The target was an NlpC/P60 domain-containing protein from Actinomycetes.

Target sequence: MTAGDLTWPVPDGGWPAWVRDVPYDAARHPLAQTGPIERGANCQRYAYAVVGLFGLEVPPLRSSDLWERGPQVAADELEPLDLVLVNGSAEAYGAHVGVVLGPDAVLHLCAEVGRPAVWGWADLAARERYAVVLGGVRPAGVSPPPDGA

Starting minibinder sequence: MSEKVREYVKRFFEAKTSEEQIEVLEEALRELSEEEFLEAIREILKEMPPRQYRLLRMLVFFVLQRYEGGSHEEVERIERAVLRVIREMEEAQ

This is the structural model for those sequences.
């Protein structure tokens, strides 16, 4: 996979339309009041919405609070649907957040592309601001409501 | 468990790609009762390493997104039931 390539590693046609079309907007972060995701998101809000499709819940945390809360996952133990944190340093503050989809596939929304993209690790490493992989955070499943509730 | 459920679980693990696994689950969803489908999901989870349960979350999501054989309400009920089964298996680990 290359930078800006939206070739999805999981079946084409199953993703909700917004997954490909969210514009980057730094102001639409997890703690901001926001309208529908389709109008824009920062990297964190996008990543949390994506894992939410699969019944996983992430509190509306900034990257440093996300990392501190955990549970943390070592970079060499990342699995699909882990949230990966990358930065220009080992600091969690300001870290970019993406969703792991496969061994060399990270779904993320960044300002450079302006729209969601699937990047490999080499694509991230080519950018100074993403060159350090801190590891990941493994979101928890939510209990769905009882039937008929 | 029924012979049909056992056959679908076997085919799931014999599949070589995620798309083949989705196709097996799509057929199972069409051919099995809801109860039988959930039993198949449970049996698959019993044989998966827990770290791979998240893959099954993804596969089932895409199966249900493509499914045309039921109402929105039926699909949502099945989705909730599958997520509950996966959660219970995660917690039992």
């Amino acid at each position: 996979m290359t930078a800006g390539d939206l070739t999805w590693p999981v079946p084409d046609g199953g993703w909700p339309a917004w997954v490909r079309d969210v514009p980057y907007d730094a102001a639409r972060h997890p703690l901001a009041q926001t309208g529908p995701i389709e109008r824009g998101a920062n990297c964190q809000r996008y990543a949390y919405a994506v894992v939410g499709l699969f019944g996983l819940e992430v509190p509306p945390l900034r990257s440093s609070d996300l990392w501190e809360r955990g549970p943390q996952v070592a970079a060499d133990e990342l699995e699909p649907l882990d949230l990966v944190l990358v930065n220009g340093s080992a600091e969690a503050y300001g870290a970019h957040v993406g969703v792991v989809l496969g061994p060399d596939a990270v779904l993320h929304l960044c300002a450079e592309v302006g729209r969601p993209a699937v990047w490999g690790w080499a694509d991230l490493a080519a950018r100074e601001r993403y060159a350090v992989v801190l590891g990941g955070v493994r979101p928890a499943g939510v209990s769905p409501p009882p039937d008929g509730a | 468990m029924s012979e049909k459920v056992r056959e679908y679980v076997k085919r799931f693990f014999e599949a070589k790609t995620s798309e083949e696994q989705i196709e097996v689950l799509e057929e199972a969803l069409r051919e099995l009762s809801e109860e039988e489908f959930l039993e198949a999901i449970r049996e698959i989870l019993k044989e998966m390493p827990p770290r791979q349960y998240r893959l099954l979350r993804m596969l089932v999501f895409f199966v249900l997104q493509r499914y045309e054989g039921g109402s929105h309400e039926e699909v949502e009920r099945i989705e909730r039931a599958v997520l509950r089964v996966i959660r219970e298996m995660e917690e039992a680990q």

All structures and all effects on binding were predicted computationally, and none was measured.

The first design changed the binder's R to H at position 51 and R to L at position 57, and it ranked worse than the start, which remained the baseline. Both sites lay in helix 4. H51 still touched target E79 but lacked the arginine's salt bridge, while L57 lay against target F54 without the hydrogen bonds R57 had donated to the backbone of target F54 and G55. The binder shifted, and its R54 lost a salt bridge to target D82, suggesting that one or both mutated arginines had helped to position it.

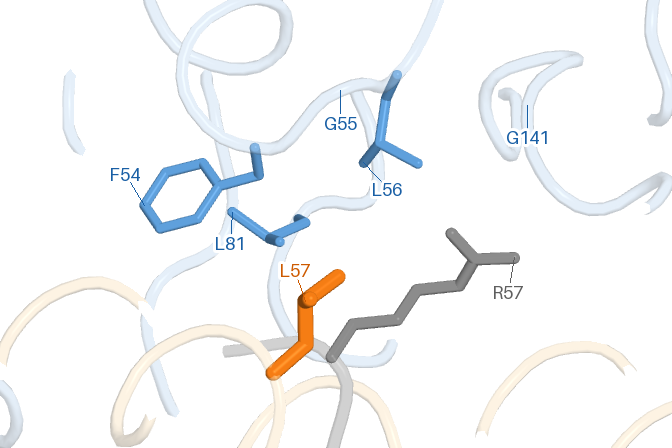
R to L at position 57 near target F54, G55 and L56, with the old side chain gray, the new one orange and target residues blue. Throughout, dashed lines are the polar contacts of just the one model drawn; a bond that most other predictions lack is treated as absent in the text.

Mutating I to V at position 22 and L to F at position 83 was predicted to improve binding. In helix 2, V22 gave up the isoleucine's contact with target P11. In helix 5, where L83 had only grazed the surface, F83 packed against target F54 and G55. The larger ring plausibly filled a gap, although its effect was not isolated. This design became the baseline.

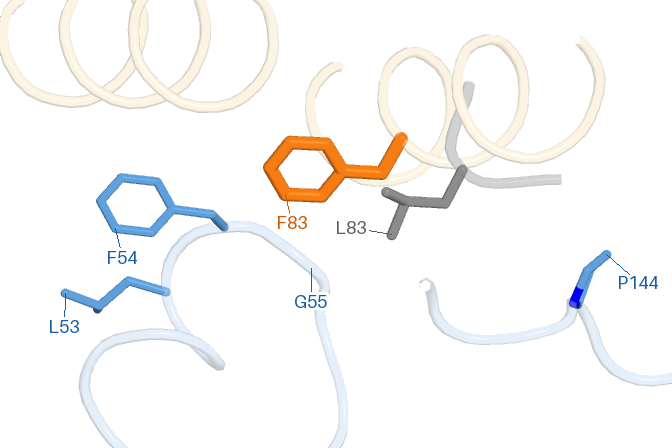
L to F at position 83, with target L53, F54, G55 and P144.

A design with S to A at position 18 and M to R at position 58 scored far below the baseline. Binder S18 had touched target P9, and M58, in helix 4, had sat among target P9, W15, F54 and L81. No reliable complex was predicted, possibly because a charge was costly to bury in that nonpolar site.

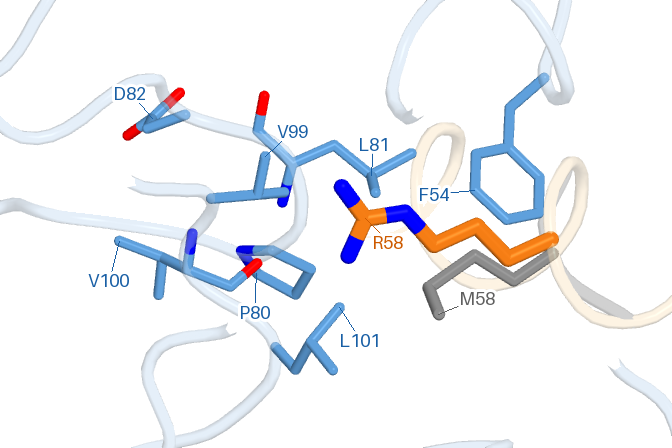
M to R at position 58, overlaid on the baseline pose near target F54, L81 and L101.

With L to F at position 59 and E to A at position 79, predicted binding was essentially unchanged, and neither mutation was kept. F59 contacted target L6 where the leucine had contacted target P9, from which binder S18 and M58 also parted. A79 lost only a marginal contact with target L53. The gain and losses may have cancelled.

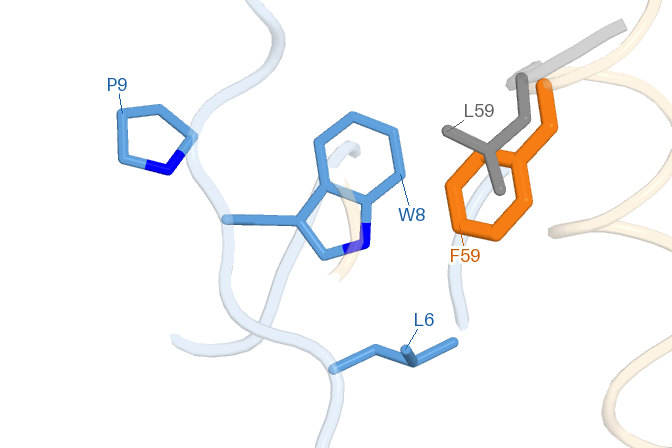
L to F at position 59, beside target L6, W8 and P9.

The next design combined F to A at position 13, Q to M at position 52, F to A at position 61 and F to R at position 83. It ranked far worse and could not be placed reliably. Binder F13 and Q52 had made no stable target contact, whereas F61 had covered target P16, L53 and F54, and F83 had met target F54 and G55. Removing the rings around target F54 was the likeliest cause.

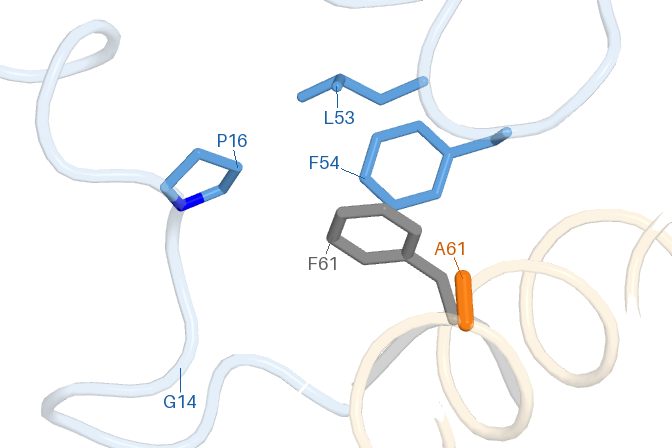
F to A at position 61, superposed on the baseline pose with target P16, L53 and F54.

Changing Q to R at position 21 and P to E at position 49 left the ranking about the same, so the baseline stood. Neither site, in helix 2 and a loop respectively, engaged the target consistently before or after, which may explain why the new charges were tolerated.

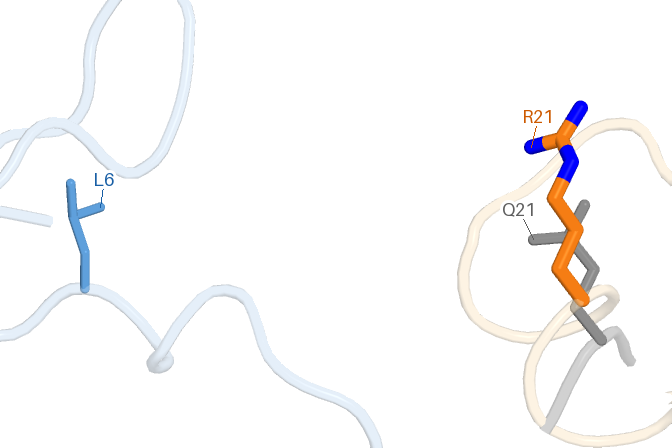
Q to R at position 21, shown with target L6.

Predicted binding was much weaker after mutation of S to K at position 18 and M to K at position 58. The binding mode was uncertain, so the lysines' contacts could not be assigned. Like arginine, lysine brought a charge to where methionine had nestled against target W15, F54 and L81, although K18, replacing a residue that touched target P9, may have contributed.

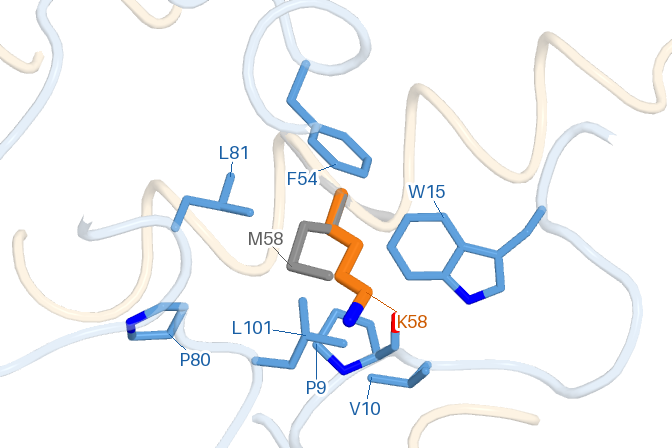
M to K at position 58, overlaid on the baseline pose among target P9, W15, F54 and L81.

The modelled interface deteriorated with F to Y at position 13 and F to W at position 62. In helix 4, F62 had contacted target V10, P11, G14, W15 and F54, of which W62 retained only G14. Y13 merely brushed the target's N-terminus, and binder R87 lost its hydrogen bond to target S143. The indole was perhaps too bulky for a site that accommodated a phenyl ring.

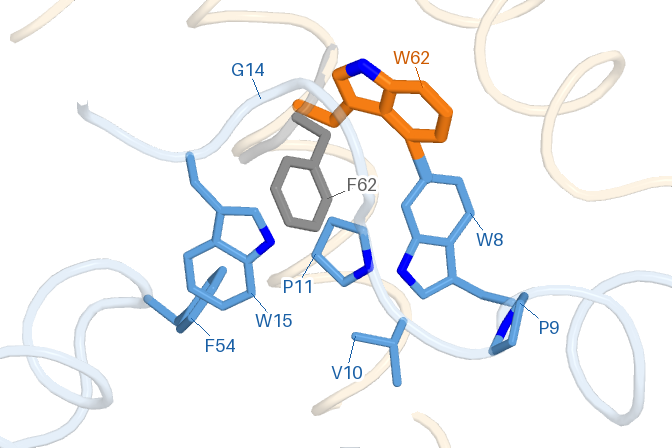
F to W at position 62, with target V10, P11, G14, W15 and F54.

Pairing M to I at position 48 with M to R at position 58 was predicted to impair binding severely, and gave no dependable pose. The binder's loop residue M48 had lacked any persistent target contact, so the evidence again pointed to a charge replacing M58 against target W15, F54 and L81.

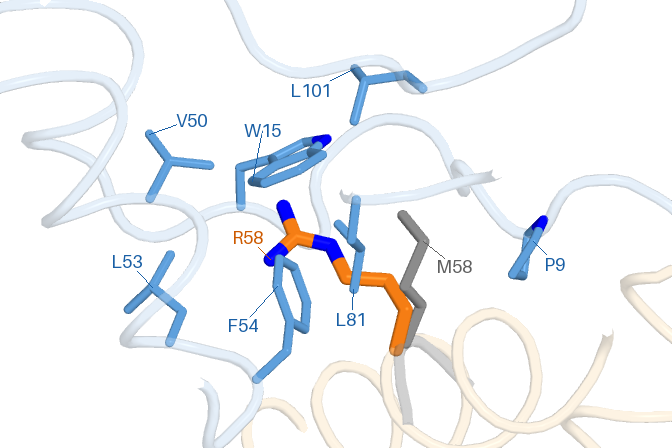
M to R at position 58, placed on the baseline pose beside target W15, F54 and L81.

Another design carried R to A at position 54, F to V at position 62, R to L at position 84 and R to M at position 87, and it scored far below the baseline. Binder R54 had formed a salt bridge with target D82 and hydrogen bonds to the backbone of target P80, L81 and P139. In helix 5, R84 had rested on target P144, and R87 had hydrogen-bonded to target G141 and S143. The new side chains could not donate such bonds, and valine offered less surface than F62. Placement was unreliable, and no single mutation could be blamed.

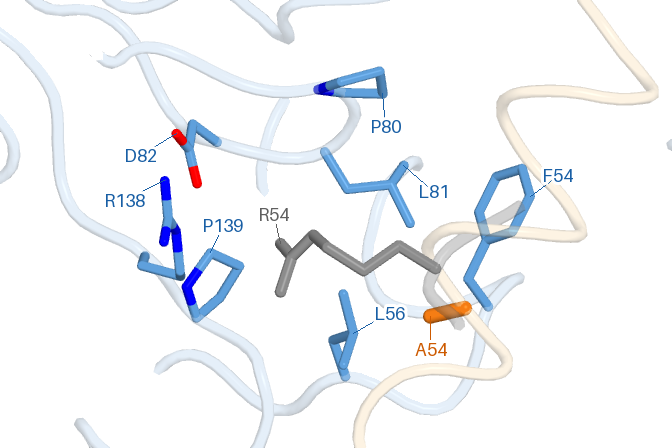
R to A at position 54, with target P80, L81, D82, R138 and P139.

Mutation of F to Y at position 62 and R to Y at position 66 made predicted binding much weaker and left the complex poorly defined. Binder R66 had only skimmed target P11. The added hydroxyl at position 62 may have been hard to house in the phenylalanine's site by target V10, W15 and F54, but an effect of Y66 could not be excluded.

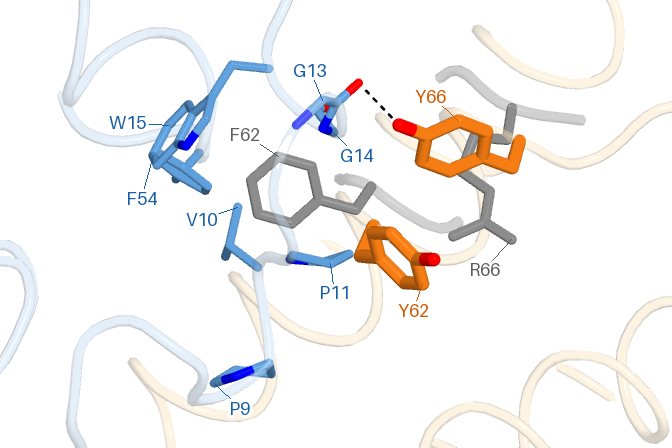
F to Y at position 62 and R to Y at position 66, near target P11, G14, W15 and F54.

A design with S to A at position 18 and L to M at position 59 scored above the baseline and replaced it. Both original residues had touched target P9, and neither replacement held a stable target contact, so the contacts did not explain the gain. The result did suggest that A18 had not been the problem when it accompanied R58.

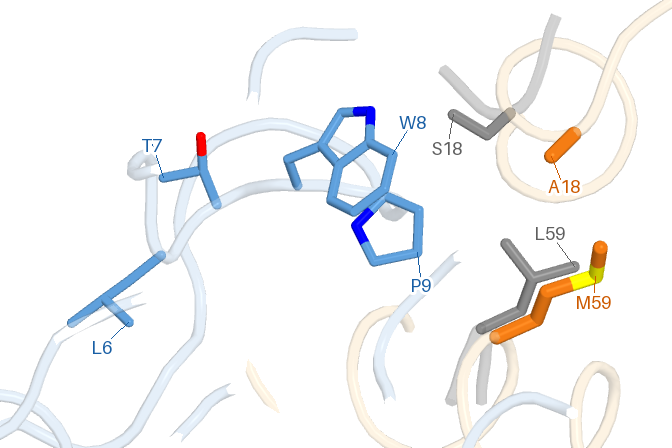
S to A at position 18 and L to M at position 59, with target L6, T7, W8 and P9.

Changing R to Y at position 57 and F to V at position 62 gave a design that ranked far worse, with no trustworthy placement. Binder R57 had hydrogen-bonded to the backbone of target F54 and G55, and F62 had lain against target G14, W15 and F54. Tyrosine probably could not reproduce those bonds, nor valine the ring's reach.

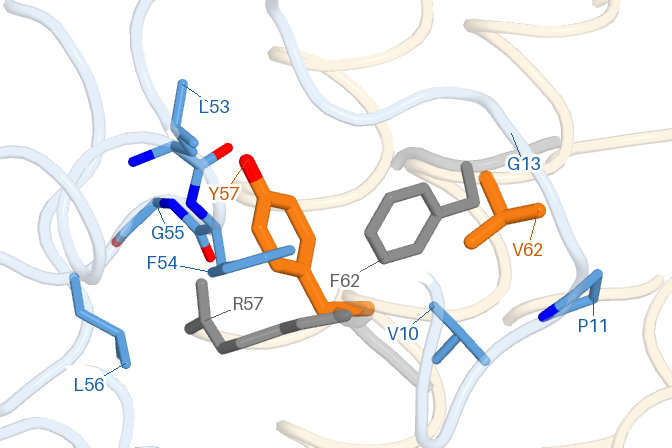
R to Y at position 57 and F to V at position 62, overlaid on the baseline pose near target V10, P11, F54 and G55.

The modelled interface deteriorated sharply with L to V at position 55 and F to T at position 62. V55 lost the leucine's contact with target P80, and T62 only grazed target P11 in place of the ring's packing on target G14, W15 and F54. The binder moved, and its R54 lost the salt bridge it made to target E79 in this baseline. The shorter side chains apparently left helix 4 underpacked against the target.

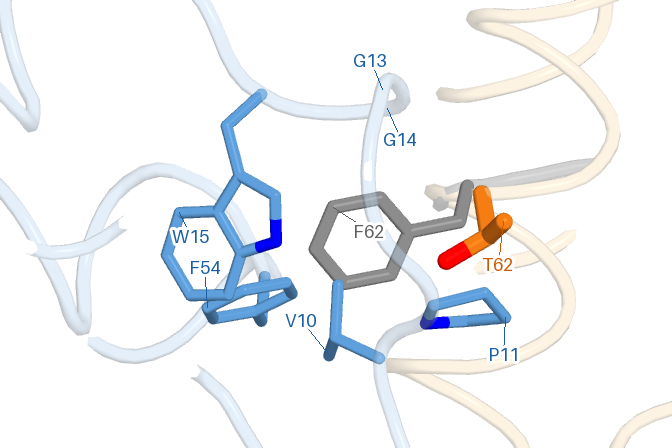
F to T at position 62, with target P11, G14, W15 and F54.

Mutating E to P at position 19 and R to N at position 66 was predicted to impair binding greatly. Position 19 made no lasting target contact in either form, and position 66 traded faint contacts with target P11 and G13 for one with target G14. Binder R87 lost its hydrogen bond to target S143. These changes hardly explained so large a drop; proline may have disturbed helix 2.

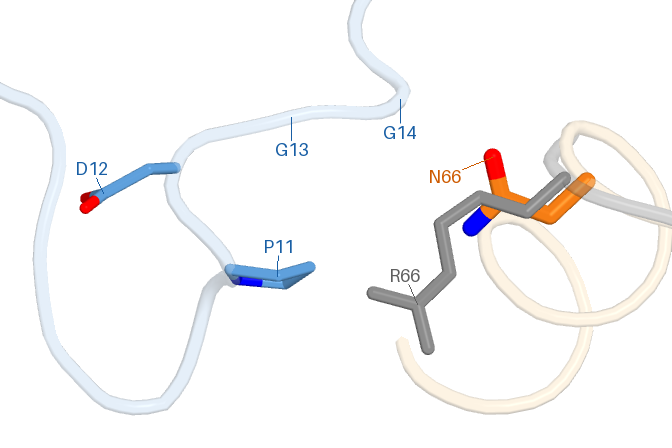
R to N at position 66, beside target P11, D12, G13 and G14.

A design combining F to L at position 13, E to G at position 14, Q to M at position 21 and Q to Y at position 52 ranked better and became the baseline. None of the original residues had steadily engaged the target. Y52 now packed against target L6 and hydrogen-bonded to the backbone of target G4 and L6, while M21 met target M1 and L6. Binder M48 and P49 also gained contact with target M1. In helix 1, L13 made only glancing contact and G14 none that persisted. The gain therefore probably came from Y52 and M21 extending the interface to the target's N-terminus, though neither was tested alone.

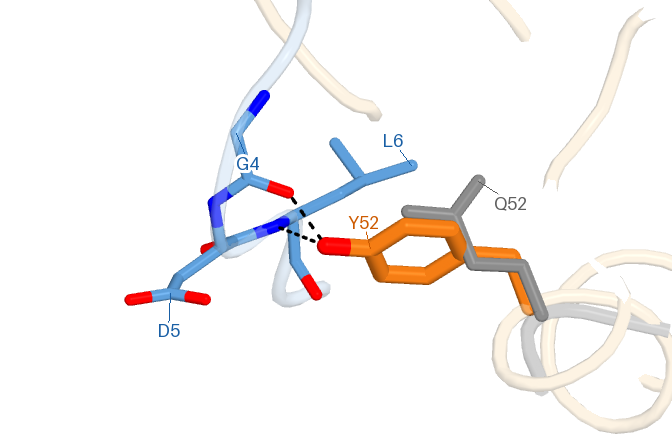
Q to Y at position 52, with target G4, D5 and L6.

This design was the best overall and ranked far better than the start, with a confidently predicted interface. It carried the new residues L13, G14, A18, M21, V22, Y52, M59 and F83.

Final sequence: MSEKVREYVKRFLGAKTAEEMVEVLEEALRELSEEEFLEAIREILKEMPPRYYRLLRMMVFFVLQRYEGGSHEEVERIERAVFRVIREMEEAQ

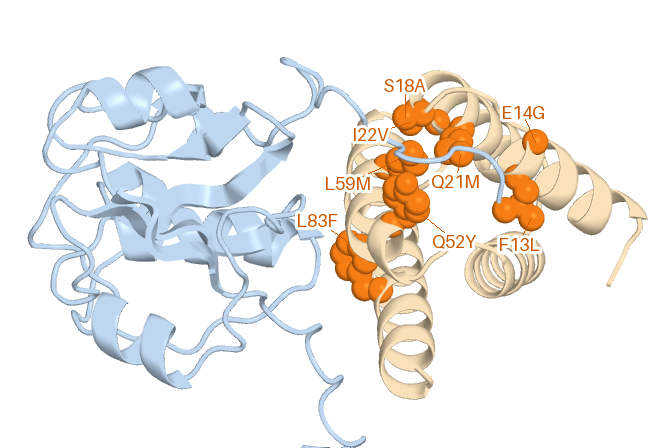
The whole final complex, with the target pale blue, the binder pale orange and side chains that differ from the start as orange spheres.

Overall, the predictions favored a nonpolar core around target F54, formed by methionine at binder position 58 and phenylalanines at 61, 62 and 83. At its rim they favored arginines at 54, 57 and 87, which hydrogen-bonded to the backbone of target loops, with R54 also pairing with a target carboxylate. The best design added a neighboring patch, in which binder A18, V22, L55 and M59 surrounded target W8, and M21 and Y52 held the target's N-terminal segment. Although mutations were always tested in combination, the rankings argued against a positive charge at 58, against larger, smaller or more polar replacements for F62, and against removing the other core rings or the rim arginines. More tentatively, they disfavored proline in helix 2.